# Nanobody variants against bacterial ribosome hibernation promoting factor

The target, bacterial ribosome hibernation promoting factor: MKLQMYSVNFDASEQLNAFIQQRVNKLETFYDRIIDGEVFMKDNGSQGGTDNKEVEIRLFVPGSTLFSQENADSFEAAADAAVDAMRRQLKRHKEKQATH

The starting nanobody, numbered sequentially along its chain: EVQLVESGGGVVQPGGSLRLSCAASGFTFSDYDTYWYRQAAGIERELIAYITYEGLIFYVDSVKGRFTISRDNSENTMYLQMNSLRAEDTGLYYCARLPPSGSRSGNLDDLIEHWGQGTLVTVSS

This is the structural model for those sequences.
């Protein structure tokens, strides 16, 4: 899939970008009709609090846009959680298409 | 009360242009991720463009290069400039706002709490 990645309020390392890209690209193994994807990484640490690393994923699929958003103490943990949520949404979407 | 009001729709010929407006009350556009959707008759709503509260912009491939999203914070209004219109662009155009952040997932249009009433765009010769 074409995947666009954005970092907000910080500079993402090549290692972090590769980590997230690899996990999001694996979503194609669960559903092969993904058109495009976008990932937003947001560092909210300057505002204080816990779970201040945010990852948002938008996947463009036939008939829908799927969204997941997770917060964690690291971008890797937030990304893993957001990908897991997205995998569940992709499974639901695939099942809806199979019945029609 | 949160309200979104779309305007600027009309009938145009293929290749023509329209500028849609989405006026907001009860909230400030620059504090939210906001979206343009469209719906052709008998089809589910489809996302076509959005702008994040940080100002990042996305377009789906079918409108990329033809449509431009923008906002005017002094007017609390979001715009969609539509150029090179095609028959498949015909439909009811909605603006929408995603609620504040949290852990969530699903179909994006099910997560949106606030929609406008829509403005009709008809592209016909």
């Amino acid at each position: 899939m074409k995947l666009q990645m954005y970092s907000v309020n910080f500079d993402a390392s090549e290692q972090l970008n590769a980590f997230i890209q690899q996990r999001v690209n694996k979503l194609e193994t669960f559903y092969d009709r993904i058109i495009d994807g976008e990932v937003f990484m947001k560092d909210n640490g300057s505002q204080g609090g816990t779970d201040n690393k945010e990852v948002e994923i938008r996947l463009f699929v036939p008939g829908s846009t799927l969204f997941s958003q997770e917060n964690a103490d690291s971008f890797e943990a937030a990304a893993d959680a957001a990908v897991d949520a997205m995998r569940r949404q992709l499974k639901r979407h695939k099942e809806k298409q199979a019945t029609h | 009360e949160v309200q979104l009001v779309e305007s600027g729709g009309g009938v145009v010929q293929p290749g023509g242009s329209l500028r849609l407006s989405c006026a907001a009350s009860g909230f400030t556009f620059s504090d939210y991720d906001t979206y343009w959707y469209r719906q052709a008759a008998g089809i589910e709503r489809e996302l076509i463009a959005y702008i994040t509260y940080e100002g990042l912009i996305f377009y789906v491939d079918s409108v990329k290069g033809r449509f431009t999203i923008s906002r005017d914070n002094s007017e609390n209004t979001m715009y969609l400039q539509m150029n090179s219109l095609r028959a498949e662009d015909t439909g009811l155009y909605y603006c929408a706002r995603l609620p504040p952040s949290g852990s969530r997932s699903g179909n994006l249009d099910d997560l949106i709490e606030h929609w406008g009433q829509g403005t009709l765009v008809t592209v016909s010769s």

Every structure and binding outcome described here came from prediction, and nothing was measured experimentally.

1. The starting nanobody served as the first template, the running best against which a variant was compared. Its CDR3 residue Gly106, whose backbone hydrogen-bonded to that of target Phe67, was mutated to Leu. The variant was predicted to bind far worse and was dropped. No reliable pose emerged, but a plausible explanation was that such close backbone pairing left little room for a side chain.

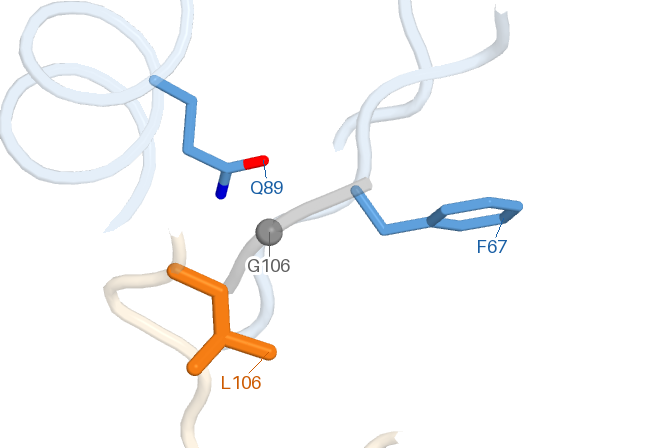
Gly106 to Leu near target Phe67 and Gln89, with the old residue in gray, the new one in orange and target residues in blue. Here and below, any dashes link polar atoms that lie close in one sampled model; the description keeps to bonds found in a majority of the models.

2. The mutation Gly102 to Arg changed a CDR3 residue that only grazed target Gln69 and Asn71. This variant was expected to be a stronger binder and became the template. Arg102 hydrogen-bonded to the backbone of target Asp51, lay against Asn71 and bonded to it through its own backbone. The long side chain probably helped by reaching a target loop that glycine could not.

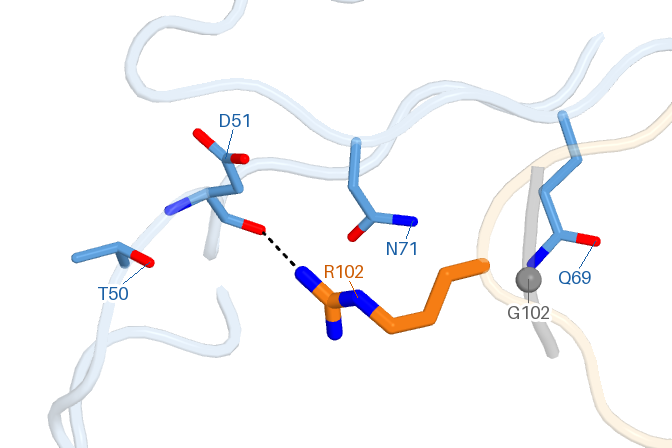
Gly102 to Arg, with target Thr50, Asp51, Gln69 and Asn71.

3. In CDR1, Asp33 to Ser replaced a residue that formed a salt bridge with target Arg58 but also sat near the similarly charged Glu56. Predicted binding was far worse, and Asp33 stayed. The complex could not be modelled with confidence, although the result suggested that attraction to Arg58 outweighed any repulsion from Glu56.

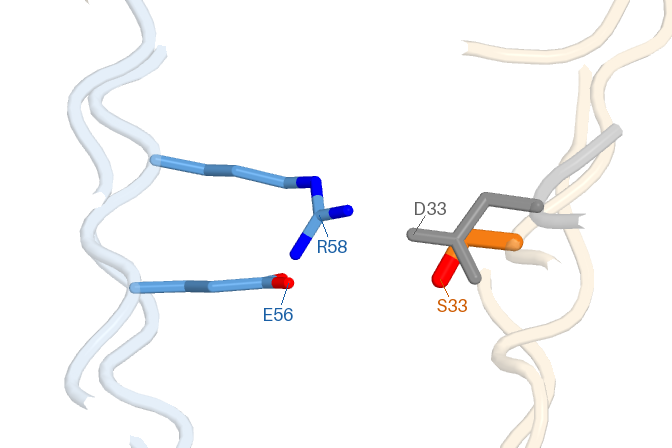
Asp33 to Ser, with target Glu56 and Arg58.

4. Two CDR2 mutations came together, Tyr50 to Ala and Glu54 to Val. Tyr50 had hydrogen-bonded to target Glu38 and rested on Arg58, while Glu54 had touched Val8 and formed a salt bridge with Lys42. The variant was expected to be a much weaker binder and was set aside. Ala50 made no lasting contact, and Val54 lay against target Val8 and Phe40. Binder Tyr53 also gained contact with Phe40, but Phe58 lost its packing against target Tyr6 and Phe40, as did Arg102 against Asn71. Losing the polar bonds probably hurt, though the cost could not be divided between the mutations.

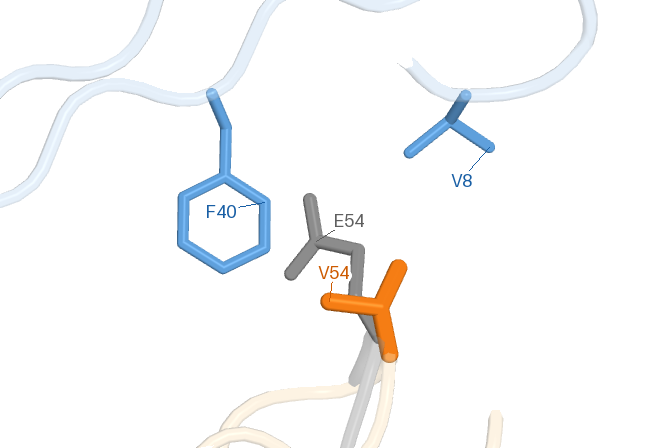
Glu54 to Val near target Val8 and Phe40, with the old binder overlaid on the new pose.

5. Glu54 to Ile was paired with Gly106 to Asp, altering both the salt-bridge partner of target Lys42 and the backbone partner of target Phe67. The pair was predicted to bind far worse, so neither was kept. There was no trustworthy structure to inspect, and a lost charge pair, crowding at position 106 or both could have been responsible.

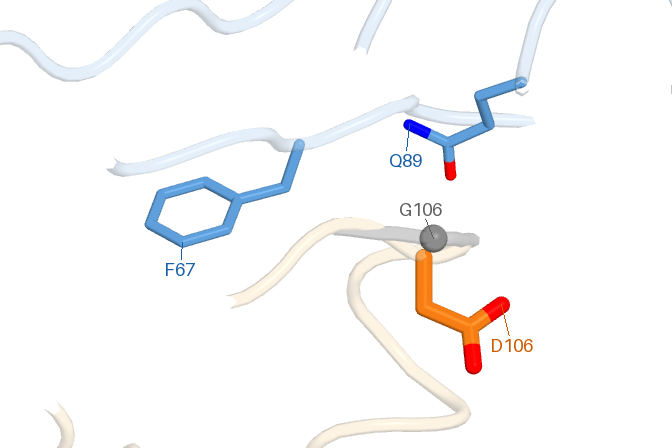
Gly106 to Asp, with target Phe67 and Gln89.

6. Gly106 to Arg put a long, positive side chain on the residue paired with the backbone of target Phe67. A much weaker binder was expected, and the template was unchanged. Again the nanobody could not be placed reliably. Since neutral leucine and charged arginine had fared alike, size or backbone shape seemed a likelier cause than charge.

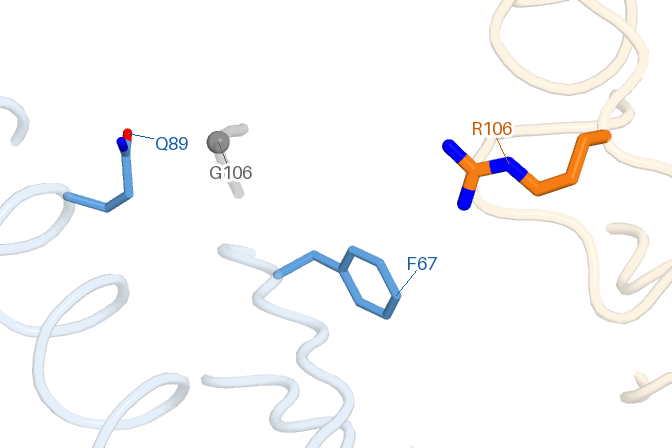
Gly106 to Arg near target Phe67 and Gln89, with the variant overlaid on the earlier design's pose.

7. Leu56 to Tyr and Phe58 to Lys were combined in CDR2. In the template, Leu56 touched target Phe40, and Phe58 lay against Tyr6, Glu38 and Phe40. The variant was predicted to bind better, and both mutations were carried forward. Tyr56 spread across target Tyr6, Val8 and Phe40, while Lys58 formed a salt bridge with Asp36 and ran alongside Glu38 and Phe60. Binder Asp61 also no longer sat close to the like charge of target Asp36. An aromatic ring plausibly suited the hydrophobic patch and a lysine the acidic one, but neither mutation was tested alone.

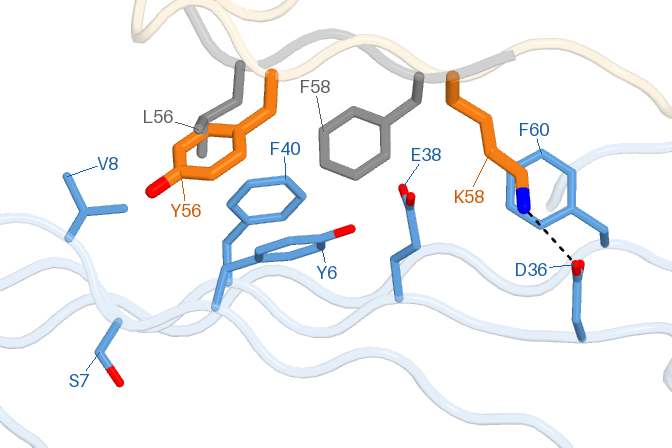
Leu56 to Tyr and Phe58 to Lys, with target Tyr6, Val8, Asp36, Glu38, Phe40 and Phe60.

8. Leu108 to Phe enlarged a CDR3 residue that nestled against target Thr65 and Phe67 and shared a backbone hydrogen bond with Thr65. The variant was predicted to bind far worse, and leucine was retained. No dependable pose was available to show why. Although both residues are hydrophobic, the rigid ring may have been too bulky to let the backbones meet.

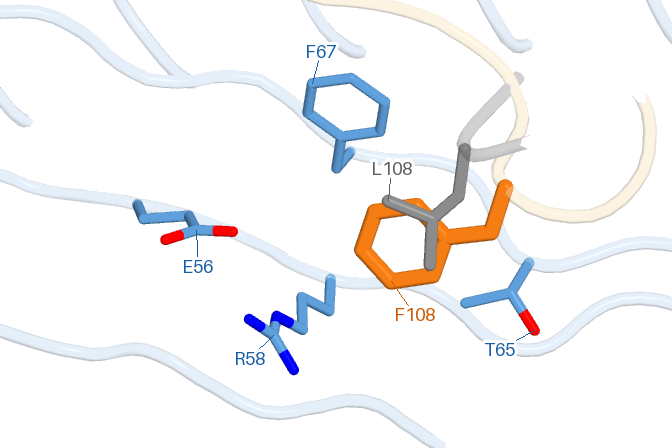
Leu108 to Phe, with target Glu56, Arg58, Thr65 and Phe67.

9. Gly106 to Ile introduced a branched side chain at the backbone contact with target Phe67. This variant was expected to be a far weaker binder and was discarded. Like every other replacement of Gly106, it yielded no convincing complex, strengthening the inference that this spot needed glycine's small size or its unusual backbone freedom.

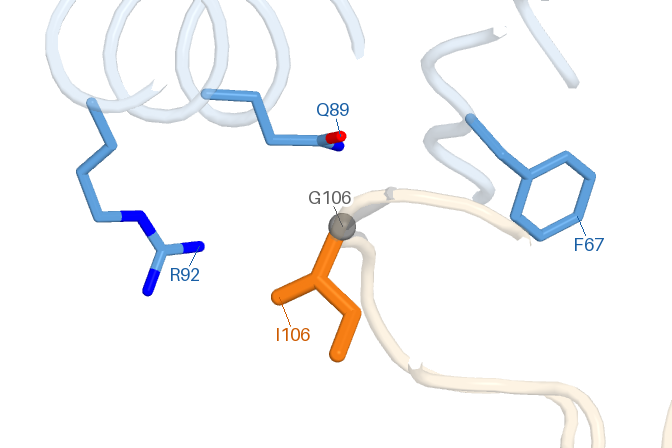
Gly106 to Ile, with target Phe67, Gln89 and Arg92.

10. In CDR1, Tyr35 to Trp replaced a residue that hydrogen-bonded to target Arg58. Binding was predicted to be worse, so the template kept Tyr35. Tryptophan still leaned on Arg58 but lacked the hydrogen bond. Elsewhere, binder Leu47 gained contact with target Phe60, and Arg102 lost its bond to the backbone of target Asp51. A larger ring apparently could not make up for the tyrosine hydroxyl.

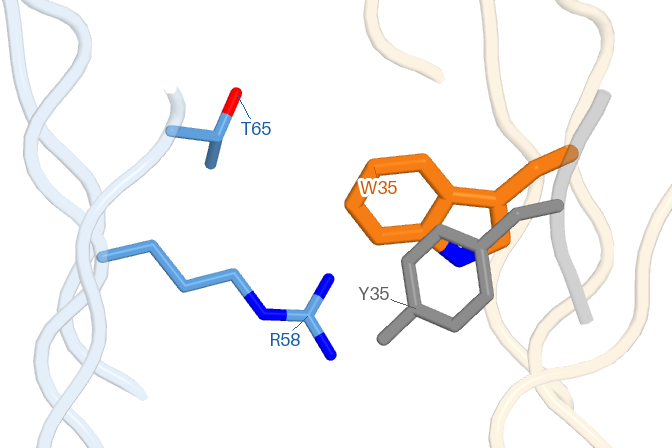
Tyr35 to Trp, with target Arg58 and Thr65.

11. Arg102 to His altered a CDR3 residue that, in this template, hydrogen-bonded to the backbones of target Thr50 and Asp51 as well as engaging Asn71. The variant was expected to be a weaker binder and was not kept. His102 still rested on Asn71 but made none of arginine's hydrogen bonds, probably in part because it was too short to reach the target loop.

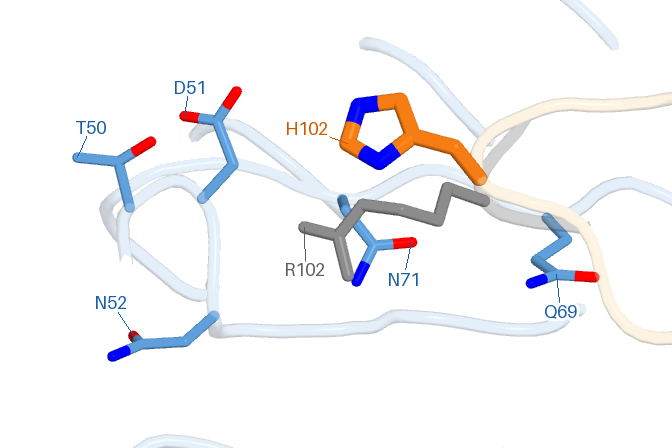
Arg102 to His, with target Thr50, Asp51, Asn52, Gln69 and Asn71.

12. Asn107 to Glu placed a negative charge on a CDR3 residue that had hydrogen-bonded to target Ser64. The variant was predicted to bind better and took over as the template. Glu107 traded that bond for a salt bridge with Lys96 on a target helix. Its added length and complementary charge likely made the exchange worthwhile.

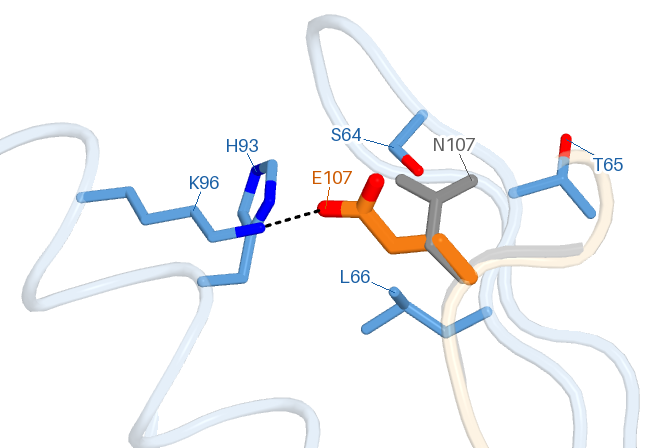
Asn107 to Glu, with target Ser64, Thr65, Leu66, His93 and Lys96.

13. Ser105 to Thr added a methyl group to a CDR3 residue lying against target Ser68 and Gln89. Predicted binding was about the same, and serine remained. Thr105 kept those contacts, touched target Ala85 and hydrogen-bonded to the backbone of Phe67. The position seemed to tolerate a little more bulk, but the additional contacts brought no clear benefit.

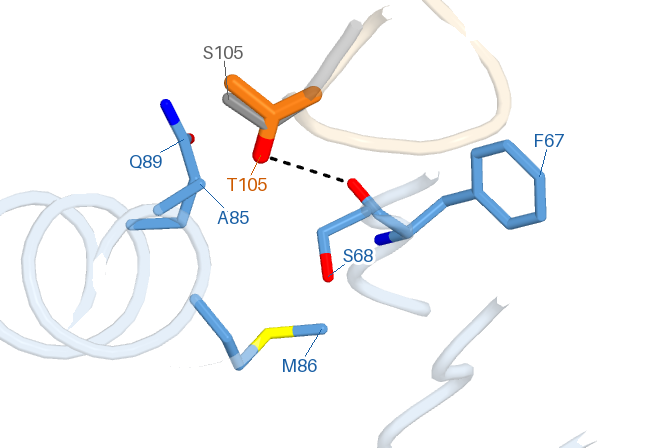
Ser105 to Thr, with target Phe67, Ser68, Ala85, Met86 and Gln89.

14. Glu107 to Thr replaced the salt-bridge partner of target Lys96 with a short, neutral residue. A weaker binder was expected, so Glu107 stayed. Thr107 only brushed target Ser64, Thr65, Leu66 and Gln89. Together with the earlier comparison against asparagine, this suggested that the position benefited from a charge able to reach Lys96.

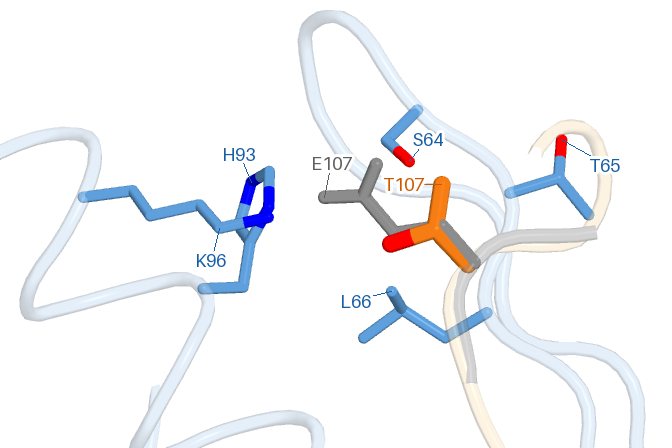
Glu107 to Thr, with target Ser64, Thr65, Leu66, His93 and Lys96.

15. Glu54 to Val was now made alone, at the CDR2 position that touched target Val8 and paired with Lys42. The variant was predicted to bind worse and was dropped. Val54 kept the Val8 contact but lost the salt bridge. Binder Tyr53 settled against target Lys42 and binder Lys58 gained a salt bridge with target Glu38, yet these gains apparently did not repay the loss.

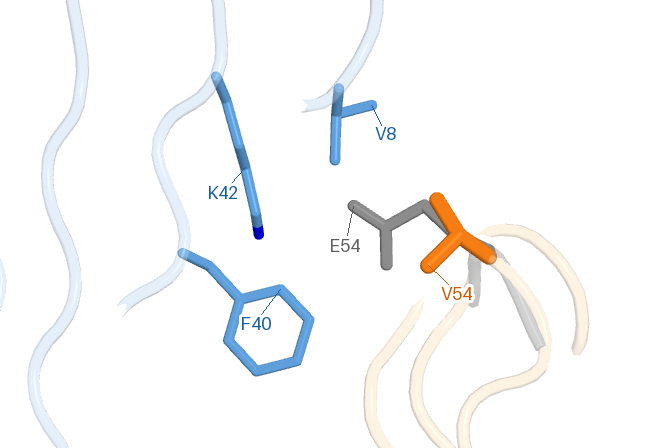
Glu54 to Val, with target Val8, Phe40 and Lys42.

16. Glu113 to Asp shortened a CDR3 residue that had no consistent contact with the target. The variant was expected to be a stronger binder and became the template. Asp113 made no stable contact either. Binder Tyr56 regained a contact with target Val8 that had been seen in variant 7, but the contacts did not clearly explain the improvement.

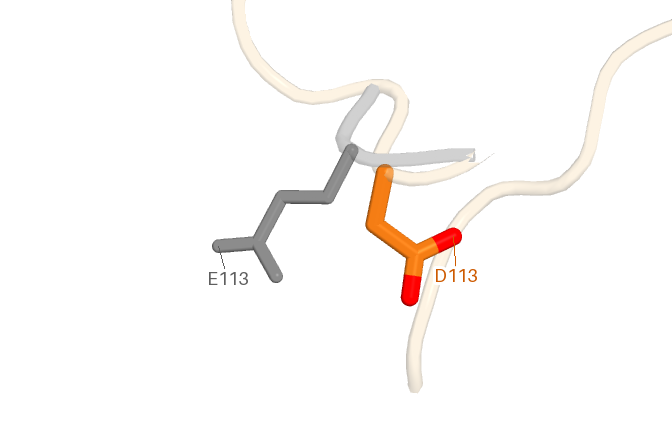
Glu113 to Asp, with no target residue near enough to be drawn.

17. Phe29 to Ile exchanged one hydrophobic residue for another at a CDR1 position that did not steadily engage the target. Predicted binding was essentially unchanged, and the template kept Phe29. Ile29 likewise stayed out of the interface, which probably accounted for the neutral result.

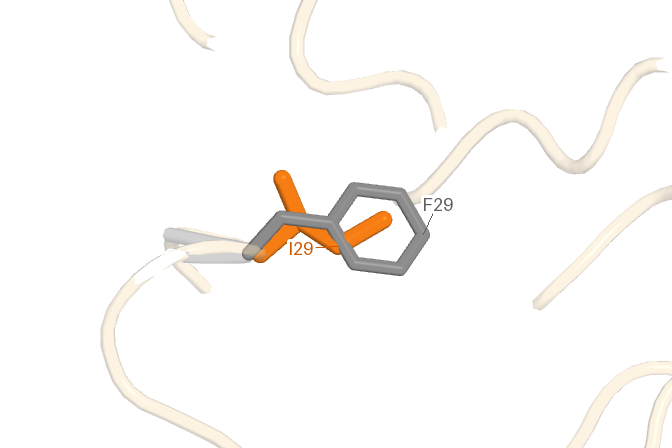
Phe29 to Ile, with no target residue close enough to appear.

The best design overall was variant 16, which carried Leu56 to Tyr, Phe58 to Lys, Gly102 to Arg, Asn107 to Glu and Glu113 to Asp. It was predicted to bind far better than the starting nanobody, and its interface was modelled with confidence.

Its sequence: EVQLVESGGGVVQPGGSLRLSCAASGFTFSDYDTYWYRQAAGIERELIAYITYEGYIKYVDSVKGRFTISRDNSENTMYLQMNSLRAEDTGLYYCARLPPSRSRSGELDDLIDHWGQGTLVTVSS

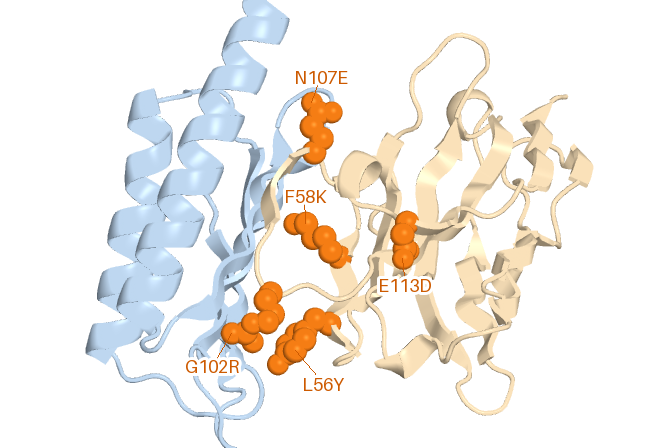
The whole final complex, with the target in pale blue, the binder in pale orange and side chains that differ from the start as orange spheres.

Against this target, the predictions favored a CDR3 lying closely along a strand, with binder Arg104, Gly106 and Leu108 pairing backbone to backbone with target Gln69, Phe67 and Thr65. Glycine at 106 and leucine at 108 suited that arrangement, while 105 accepted serine or threonine. On either side, long charged residues were preferred: Arg102 to reach the target's Asp51 loop, and Glu107 to meet its Lys96. Aspartate was favored at 113 for no evident reason.

In CDR1 and CDR2, the predictions favored matched polar partners, with binder Asp33 and Tyr35 at target Arg58 and binder Glu54 at target Lys42. Tyr56 on the hydrophobic patch around target Phe40 and Lys58 beside target Asp36 were favored as a pair. Binder Tyr50, bonded to target Glu38, seemed worth keeping, though it was never changed alone. The changes to avoid were adding a side chain at 106, putting bulkier rings at 35 or 108, shortening Arg102, and removing the negative charge at 33, 54 or 107.